# Substitutions in a minibinder against Rmet_2743

The target was the bacterial UPF0301 protein Rmet_2743.

Target sequence: MATSEAPINLTNQFLIAMPGMADPTFSGSVVYLCEHNERGALGLVINRPIDIDMATLFDKIDLKLEIQPVAHQPVYFGGPVQTERGFVLHDPVGIYVSSLAVPGGLEMTTSKDVLEAVANGSGPHRFLLTLGYAGWGAGQLEDELSRNGWLTVQADPEIIFSVPPEERFAAAIRLLGIDISMLSGDAGHA

Starting binder: QRDAFFFLDLSEFKDAEELYAFLIKQFEELKEAGEIKNEEDYERFLFPFYIFLKMFEKLMEQEQ

A model of the two together, with the target as the first chain:
């Protein structure tokens, strides 16, 4: 086994929870990593809608939603940390007050202006809104990887924005060139 | 007030010291409420502060 001296940087990748993932919070989850470095990581779960849609959320934050197709889009569980705070993952990048541009062309925005733009039809072409996030401290994600808690793969924006949420786990697995049935016991499904 | 908690609008802060003080206050409130159950979890809550400060630096550069 070759030893790598280069630090691992998984920014803009998916983390796919392995079947034996010890933390039940992340069972069955796909996480998009907005930032990963030696100090830690921040990610958003992208495949777990909650029982709130955009229309309901906009009513709660006193924004008038003028675009009907958006009204029915789900809001997502982004992770267990600060579940009352909203995070908008979107493309293209825009001019929003509080944003983190992620290498690869996506942007995470936390300011109200992105939602005001969505509400009036001038917002990003594609977006996913989460409540909460997943966080890792220094070395923590690396430890979980070394214990086979996650598979990793370069993110595909189509999986984030176009694939139905219930299909995203399997779609992410397929990016690795494997079938989901190979993870749950192959050969015969007998 | 609720809008400020749900959204993090970094333009509302005059400098990084003010933003950091706000973030530390939020962290202490979470500790007091029992939402942070052990020291291992401190870093999970603190790493996003680094991200928010990084975003703030970018915002300040654009305003110059």
């Amino acid at each position: 086994m070759a030893t790598s001296e280069a630090p691992i940087n998984l920014t803009n990748q998916f983390l796919i929870a392995m079947p034996g993932m010890a933390d039940p919070t992340f069972s069955g989850s796909v996480v998009y990593l907005c930032e990963h470095n030696e100090r830690g990581a921040l990610g958003l779960v992208i495949n777990r809608p909650i029982d709130i849609d955009m229309a309901t959320l906009f009513d709660k934050i006193d924004l008038k939603l003028e675009i009907q197709p958006v009204a029915h889009q789900p809001v997502y569980f982004g992770g267990p940390v600060q579940t009352e705070r909203g995070f908008v993952l979107h493309d293209p990048v825009g001019i929003y007050v509080s944003s983190l541009a992620v290498p690869g062309g996506l942007e995470m925005t936390t300011s109200k202006d992105v939602l005001e733009a969505v509400a009036n039809g001038s917002g990003p072409h594609r977006f996913l809104l989460t409540l909460g996030y997943a966080g890792w401290g220094a070395g923590q994600l690396e430890d979980e990887l070394s214990r086979n808690g996650w598979l990793t793969v370069q993110a595909d924006p189509e999986i984030i924005f176009s694939v139905p949420p219930e299909e995203r786990f399997a779609a992410a697995i397929r990016l690795l060139g494997i079938d989901i049935s190979m993870l749950s016991g192959d050969a015969g499904h007998a | 007030q609720r809008d400020a908690f749900f959204f993090l609008d970094l333009s509302e802060f005059k400098d990084a010291e003010e933003l950091y003080a706000f973030l530390i206050k939020q962290f202490e409130e979470l500790k007091e409420a029992g939402e942070i159950k052990n020291e291992e979890d401190y870093e999970r809550f603190l790493f996003p502060f680094y991200i928010f400060l990084k975003m703030f630096e970018k915002l300040m550069e654009q305003e110059q």

All structures and effects described here were computed, and none rests on a binding measurement.

## Gln62→Arg

Binder Gln62, in the second helix, had no stable contact with the target. Arginine was expected to enhance affinity and became part of the baseline, the best design so far. It hydrogen-bonded to the backbone of target Tyr96, probably helped by its longer reach.

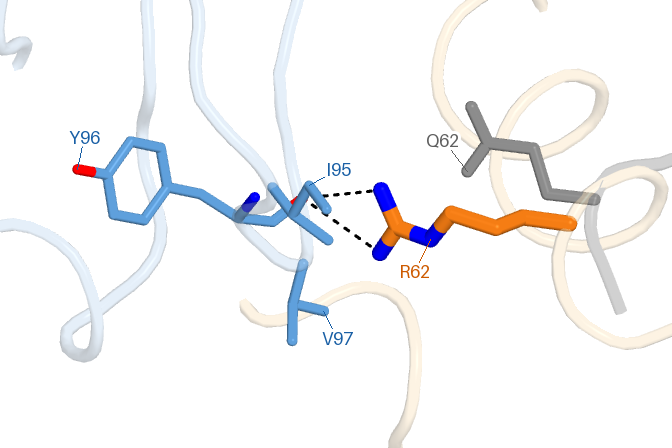
Gln62→Arg is shown near target Ile95, Tyr96 and Val97, with the old side chain gray, the new one orange and target residues blue. Here and below, any dashes link polar atoms that lie close in one sampled model; the text counts only contacts that most of the models share.

## Phe7→Asp

Phe7, in the binder's N-terminal loop, lay against target Ile61, Ser111, Lys112 and Leu115. The predicted effect was negative, and phenylalanine stayed. Aspartate formed a salt bridge with target Arg85 but gave up that packing, while neighboring binder residues lost backbone hydrogen bonds to target Gly86 and Thr110. The charge pair apparently could not replace a hydrophobic anchor.

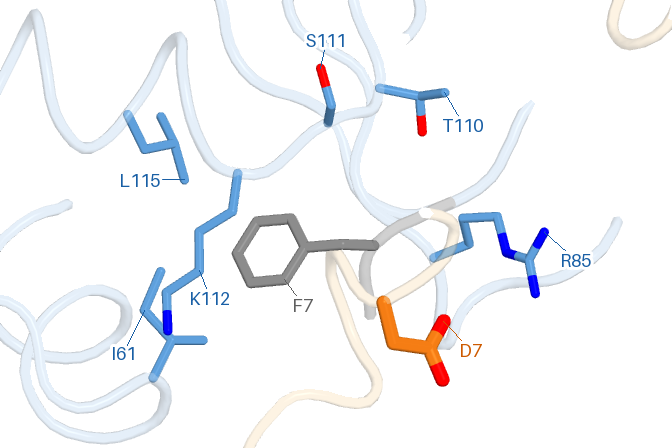
Phe7→Asp is shown with target Ile61, Arg85, Lys112 and Leu115.

## Phe5→Leu

The backbone of binder loop residue Phe5 hydrogen-bonded to target Arg85. This candidate scored level with the baseline and was not kept. Leucine only grazed target Glu84 and Arg85, suggesting that the lost bond contributed little.

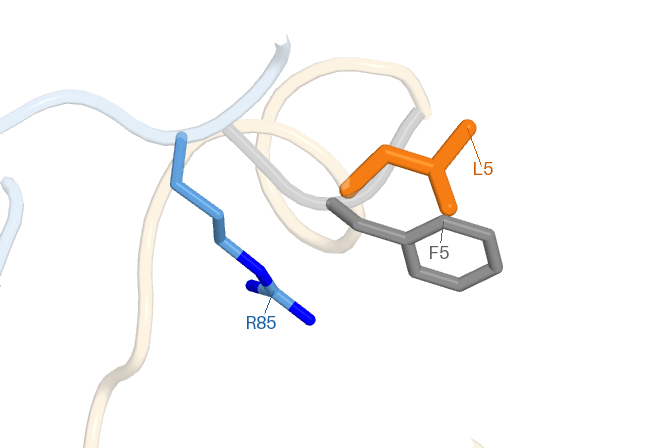
Phe5→Leu is shown beside target Arg85.

## Leu10→Ile

Binder Leu10, further along the loop, rested on target Ser98 and bonded to it through its backbone. Predicted affinity was essentially unchanged, so leucine remained. Isoleucine preserved both interactions and also touched target Val97, with no evident benefit.

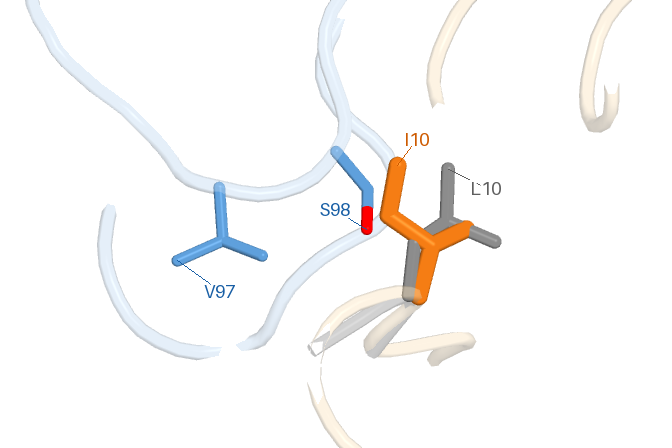
Leu10→Ile is shown with target Val97 and Ser98.

## Phe7→Met

Methionine replaced the binder ring that met target Ile61, Ser111, Lys112 and Leu115. The predicted effect was neutral, and the baseline stood. Met7 lost Ile61 but kept the others and added target Gly86 and Thr110. Unlike aspartate, a flexible nonpolar chain seemed able to fill this site.

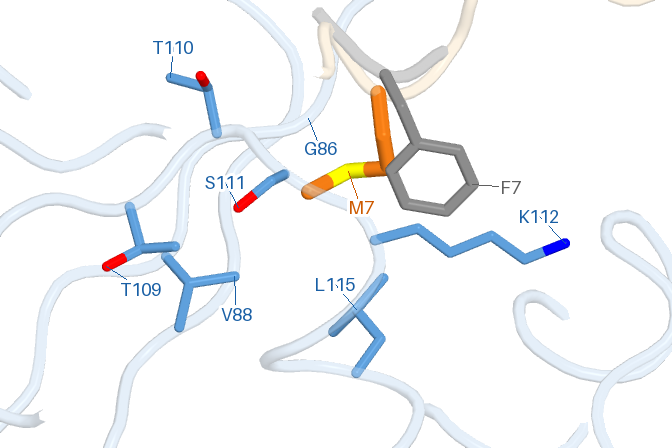
Phe7→Met is shown with target Gly86, Thr110, Ser111, Lys112 and Leu115.

## Asp9→Met and Lys54→Val

Binder loop residue Asp9 only brushed target Val97, Ser98 and Ser111, while Lys54, in the second helix, formed a salt bridge with target Glu35. The pair scored far below the baseline and was discarded. No reliable bound arrangement emerged. Losing the salt bridge was a plausible cause, but neither substitution was tested alone.

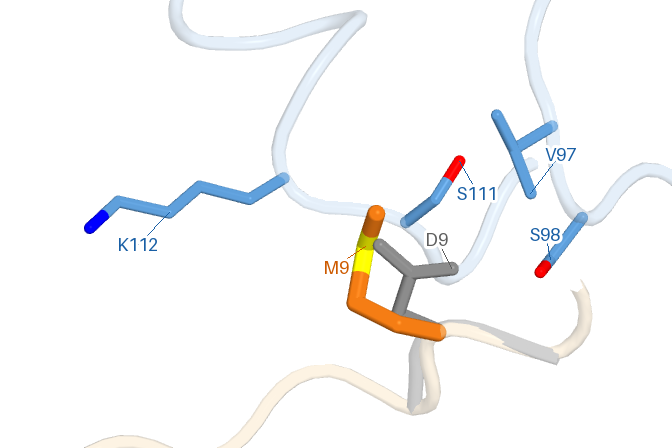
Asp9→Met is shown with target Val97, Ser98, Ser111 and Lys112.

## Met55→Arg

From the binder's second helix, Met55 pressed against target strand residues Ser99 and Leu100 and the adjoining Ser98. Arginine was expected to reduce affinity sharply and was rejected. The complex could not be modelled with confidence, perhaps because this snug, uncharged patch could not accommodate a bulky cation.

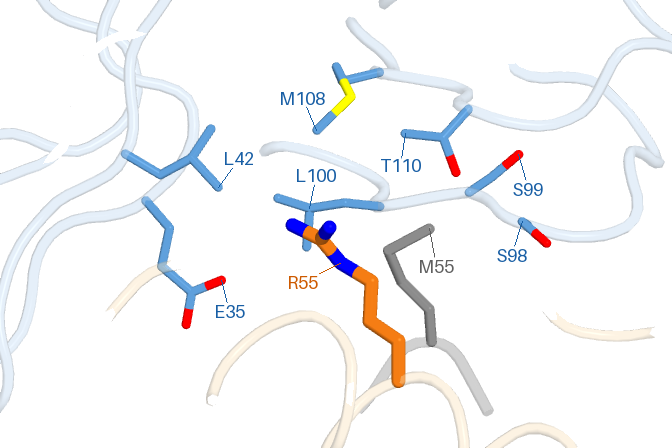
Met55→Arg is shown with target Ser98, Ser99, Leu100 and their neighbors.

## Leu10→Val

Valine shortened the binder side chain that rested on target Ser98. The candidate scored above the baseline and replaced it. Val10 kept the Ser98 interactions and touched target Val97, but so had isoleucine, so that contact did not explain the gain. The smaller residue may have let the loop settle differently: binder Leu8 gained a backbone bond to target Ser111, and binder Arg44 gained one to target Tyr133.

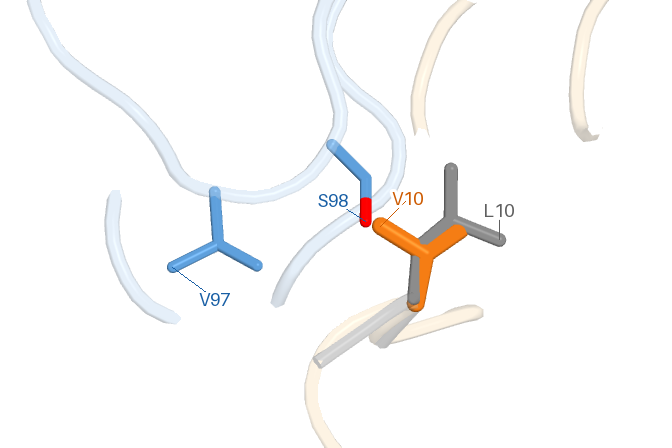
Leu10→Val is shown with target Val97 and Ser98.

## Leu8→Met

Binder loop residue Leu8 used its backbone to hydrogen-bond with target Ser98, Thr110 and Ser111. Methionine made no appreciable difference to the prediction and was not adopted. The Ser111 bond disappeared, but the others survived, as suited a position that worked mainly through its backbone.

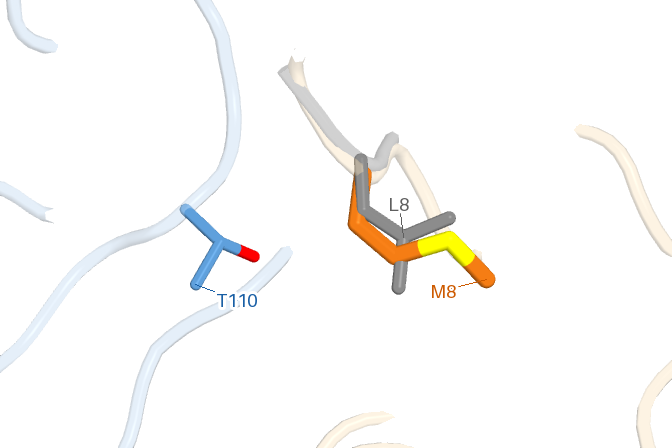
Leu8→Met is shown beside target Thr110.

## Phe5→Leu with Val10 in place

In the current baseline, binder Phe5 sat among target Ile52, Leu57, Lys60 and Leu131. Leucine again scored about the same and was left out. It contacted target Ile61, Glu84 and Leu131, suggesting that this largely hydrophobic patch did not require an aromatic ring.

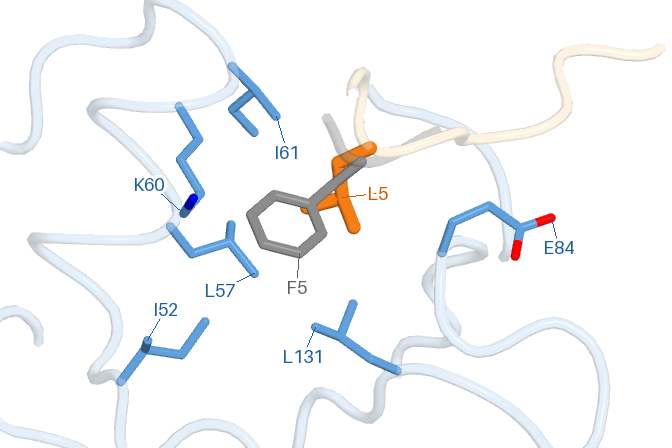
Phe5→Leu is shown with target Ile52, Leu57, Lys60, Ile61, Glu84 and Leu131.

## Glu43→Arg

Glu43, in the binder's second helix, hydrogen-bonded to the backbone of target Ala138. Reversing its charge was expected to reduce affinity, so glutamate was retained. Arginine merely skimmed target Gly137 and Gln140, and binder Arg44 lost contact with target Trp136. A carboxylate can accept a bond from a backbone NH, which arginine's side chain cannot, and this probably mattered.

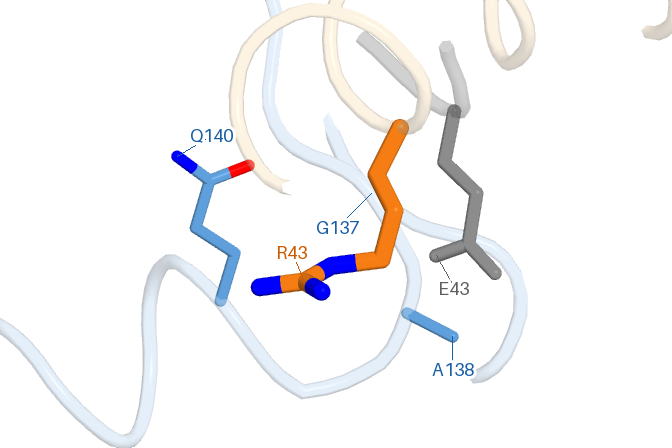
Glu43→Arg is shown with target Gly137, Ala138 and Gln140.

## Phe6→Glu

Binder Phe6 touched target Glu84 and made backbone-to-backbone bonds with it and with Gly86. The predicted effect was negligible, and phenylalanine stayed. Glutamate kept those bonds and formed a salt bridge with target Arg85, but it also lay near the like charge of Glu84. Attraction and repulsion may have cancelled.

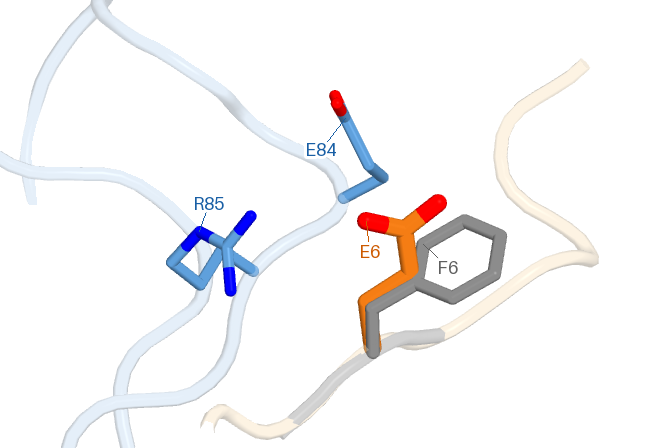
Phe6→Glu is shown with target Glu84 and Arg85.

## Leu8→Val

A β-branched residue replaced binder Leu8, whose backbone bonded to target Ser98, Thr110 and Ser111. This candidate scored below the baseline and was dropped. Valine touched target Arg85 and lost the Ser111 bond, while binder Met55 left target Thr110. Methionine had lost the same bond harmlessly, so branching close to the backbone was a likelier, though unproven, cause.

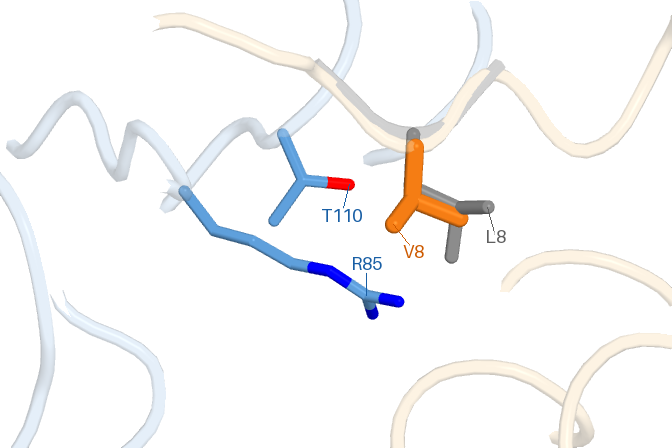
Leu8→Val is shown with target Arg85 and Thr110.

## Leu8→Asn and Val10→Leu

This candidate put a polar residue at the backbone-bonded binder position 8 and restored leucine where Val10 touched target Val97 and Ser98. Together they had a negative predicted effect, and neither was kept. Asn8 hydrogen-bonded to target Gln82 but lost the Ser111 bond, and Leu10 no longer met Val97. Because the reversion undid an earlier gain, asparagine could not be singled out.

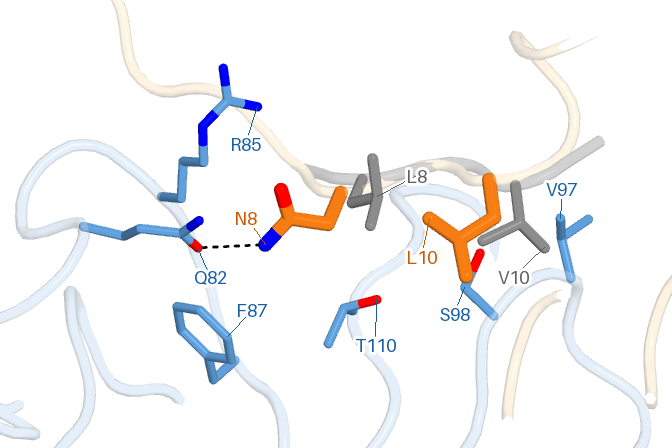
Leu8→Asn and Val10→Leu are shown with target Gln82, Arg85, Val97, Ser98 and Thr110.

## Gln26→His and Phe52→Ala

Gln26, in the binder's first helix, hydrogen-bonded to target Arg85, and Phe52, in the second, lay against target Thr110. The combination was expected to reduce affinity greatly and was set aside. Neither new residue held a lasting target contact, and binder Phe5 and Phe7 lost some packing. The missing bond, a cavity left by the ring, or both could have been responsible.

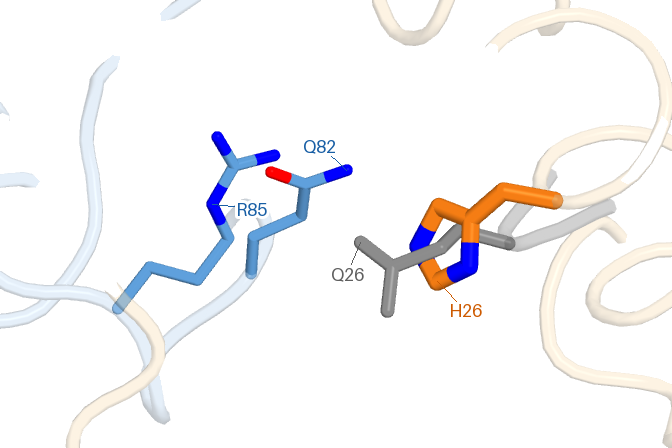
Gln26→His is shown with target Gln82 and Arg85.

## Ala4→Glu and Leu30→Tyr

Binder loop residue Ala4 had only marginal contact with target Glu84, while Leu30, in the first helix, leaned on target Gln82. The predicted effect was positive, and both substitutions entered the baseline. Glu4 remained marginal, whereas Tyr30 covered Gln82 and Glu84 and hydrogen-bonded to the latter. A ring with a hydroxyl plausibly suited this polar loop, although its contribution was never isolated.

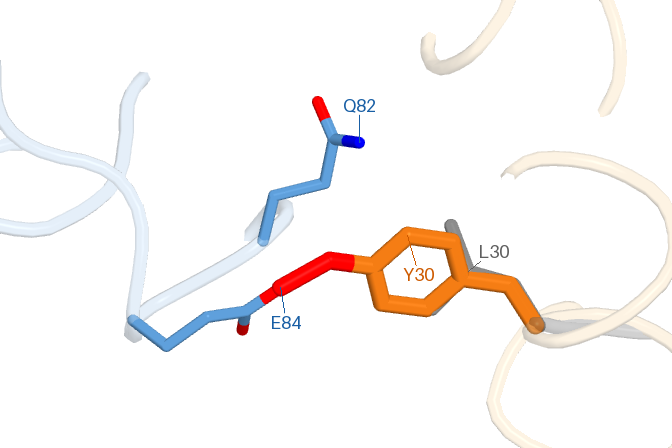
Leu30→Tyr is shown with target Gln82 and Glu84.

## Phe47→Leu

Phe47, in the binder's second helix, spread across target Glu35, Asn37 and Arg39 through Leu42. Leucine scored on a par with the baseline and was not carried forward. It touched only target Gly40 and Gly135. New hydrogen bonds from binder Tyr30 to target Arg85 and from binder Arg44 to target Gly135 may have offset the smaller footprint.

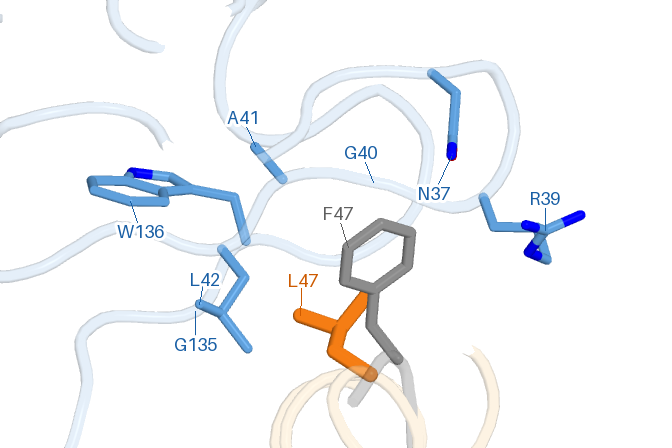
Phe47→Leu is shown with target Asn37, Arg39, Gly40, Ala41, Leu42 and Gly135.

## Phe7→Leu and Arg44→Met

Binder Phe7 now contacted target Ile61, Gly86, Thr110, Lys112, Leu115 and Leu129. Binder Arg44, in the second helix, lay on target Gly135 and Trp136, with a backbone bond to Tyr133. The candidate scored below the baseline, which stood. Met44 reproduced arginine's contacts, but Leu7 no longer reached Ile61 or Leu129. Poorer filling of that pocket was one possible cause, and the lost charge was another.

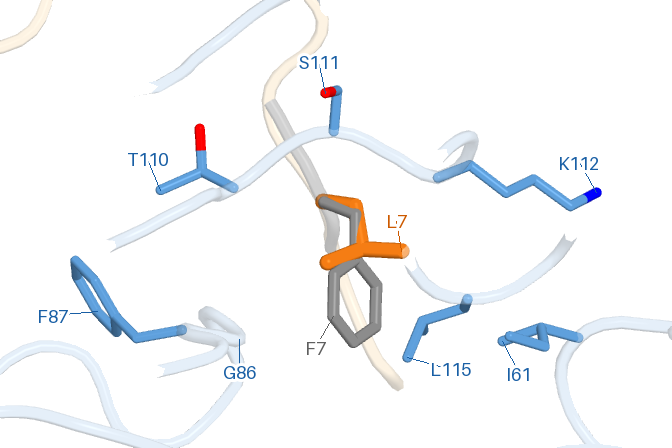
Phe7→Leu is shown with target Ile61, Gly86, Thr110, Lys112 and Leu115.

## The final design

The best design combined Ala4→Glu, Leu10→Val, Leu30→Tyr and Gln62→Arg. It scored far above the starting binder, with a confidently predicted interface.

Final binder: QRDEFFFLDVSEFKDAEELYAFLIKQFEEYKEAGEIKNEEDYERFLFPFYIFLKMFEKLMEREQ

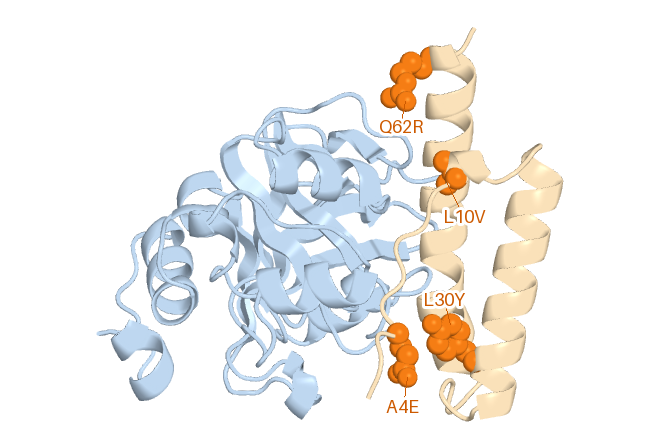
The final complex is shown with the target pale blue, the binder pale orange and the side chains that differ from the start as orange spheres.

## What the predictions favored

In the binder's loop, the predictions favored backbone bonds from positions 6, 8 and 10 to target Glu84, Gly86, Ser98, Thr110 and Ser111. Position 7 needed a large hydrophobe, phenylalanine or methionine, near target Lys112 and Leu115. Position 5 accepted phenylalanine or leucine, position 6 tolerated glutamate, position 8 suited leucine or methionine, and position 10 did best with valine.

On the helices, they favored Glu43 and Arg62 bonding to the target backbone at Ala138 and Tyr96, and uncharged Met55 against target Ser98 and Ser99. Position 47 accepted phenylalanine or leucine. Evidence for Tyr30 beside target Glu84, and for retaining Gln26, Phe52 and Lys54, came only from paired substitutions.

The substitutions to avoid were aspartate at binder position 7, valine at 8, and arginine at 43 or especially 55. New salt bridges to target Arg85 brought no predicted gain, so existing packing and backbone bonds should not be traded for them.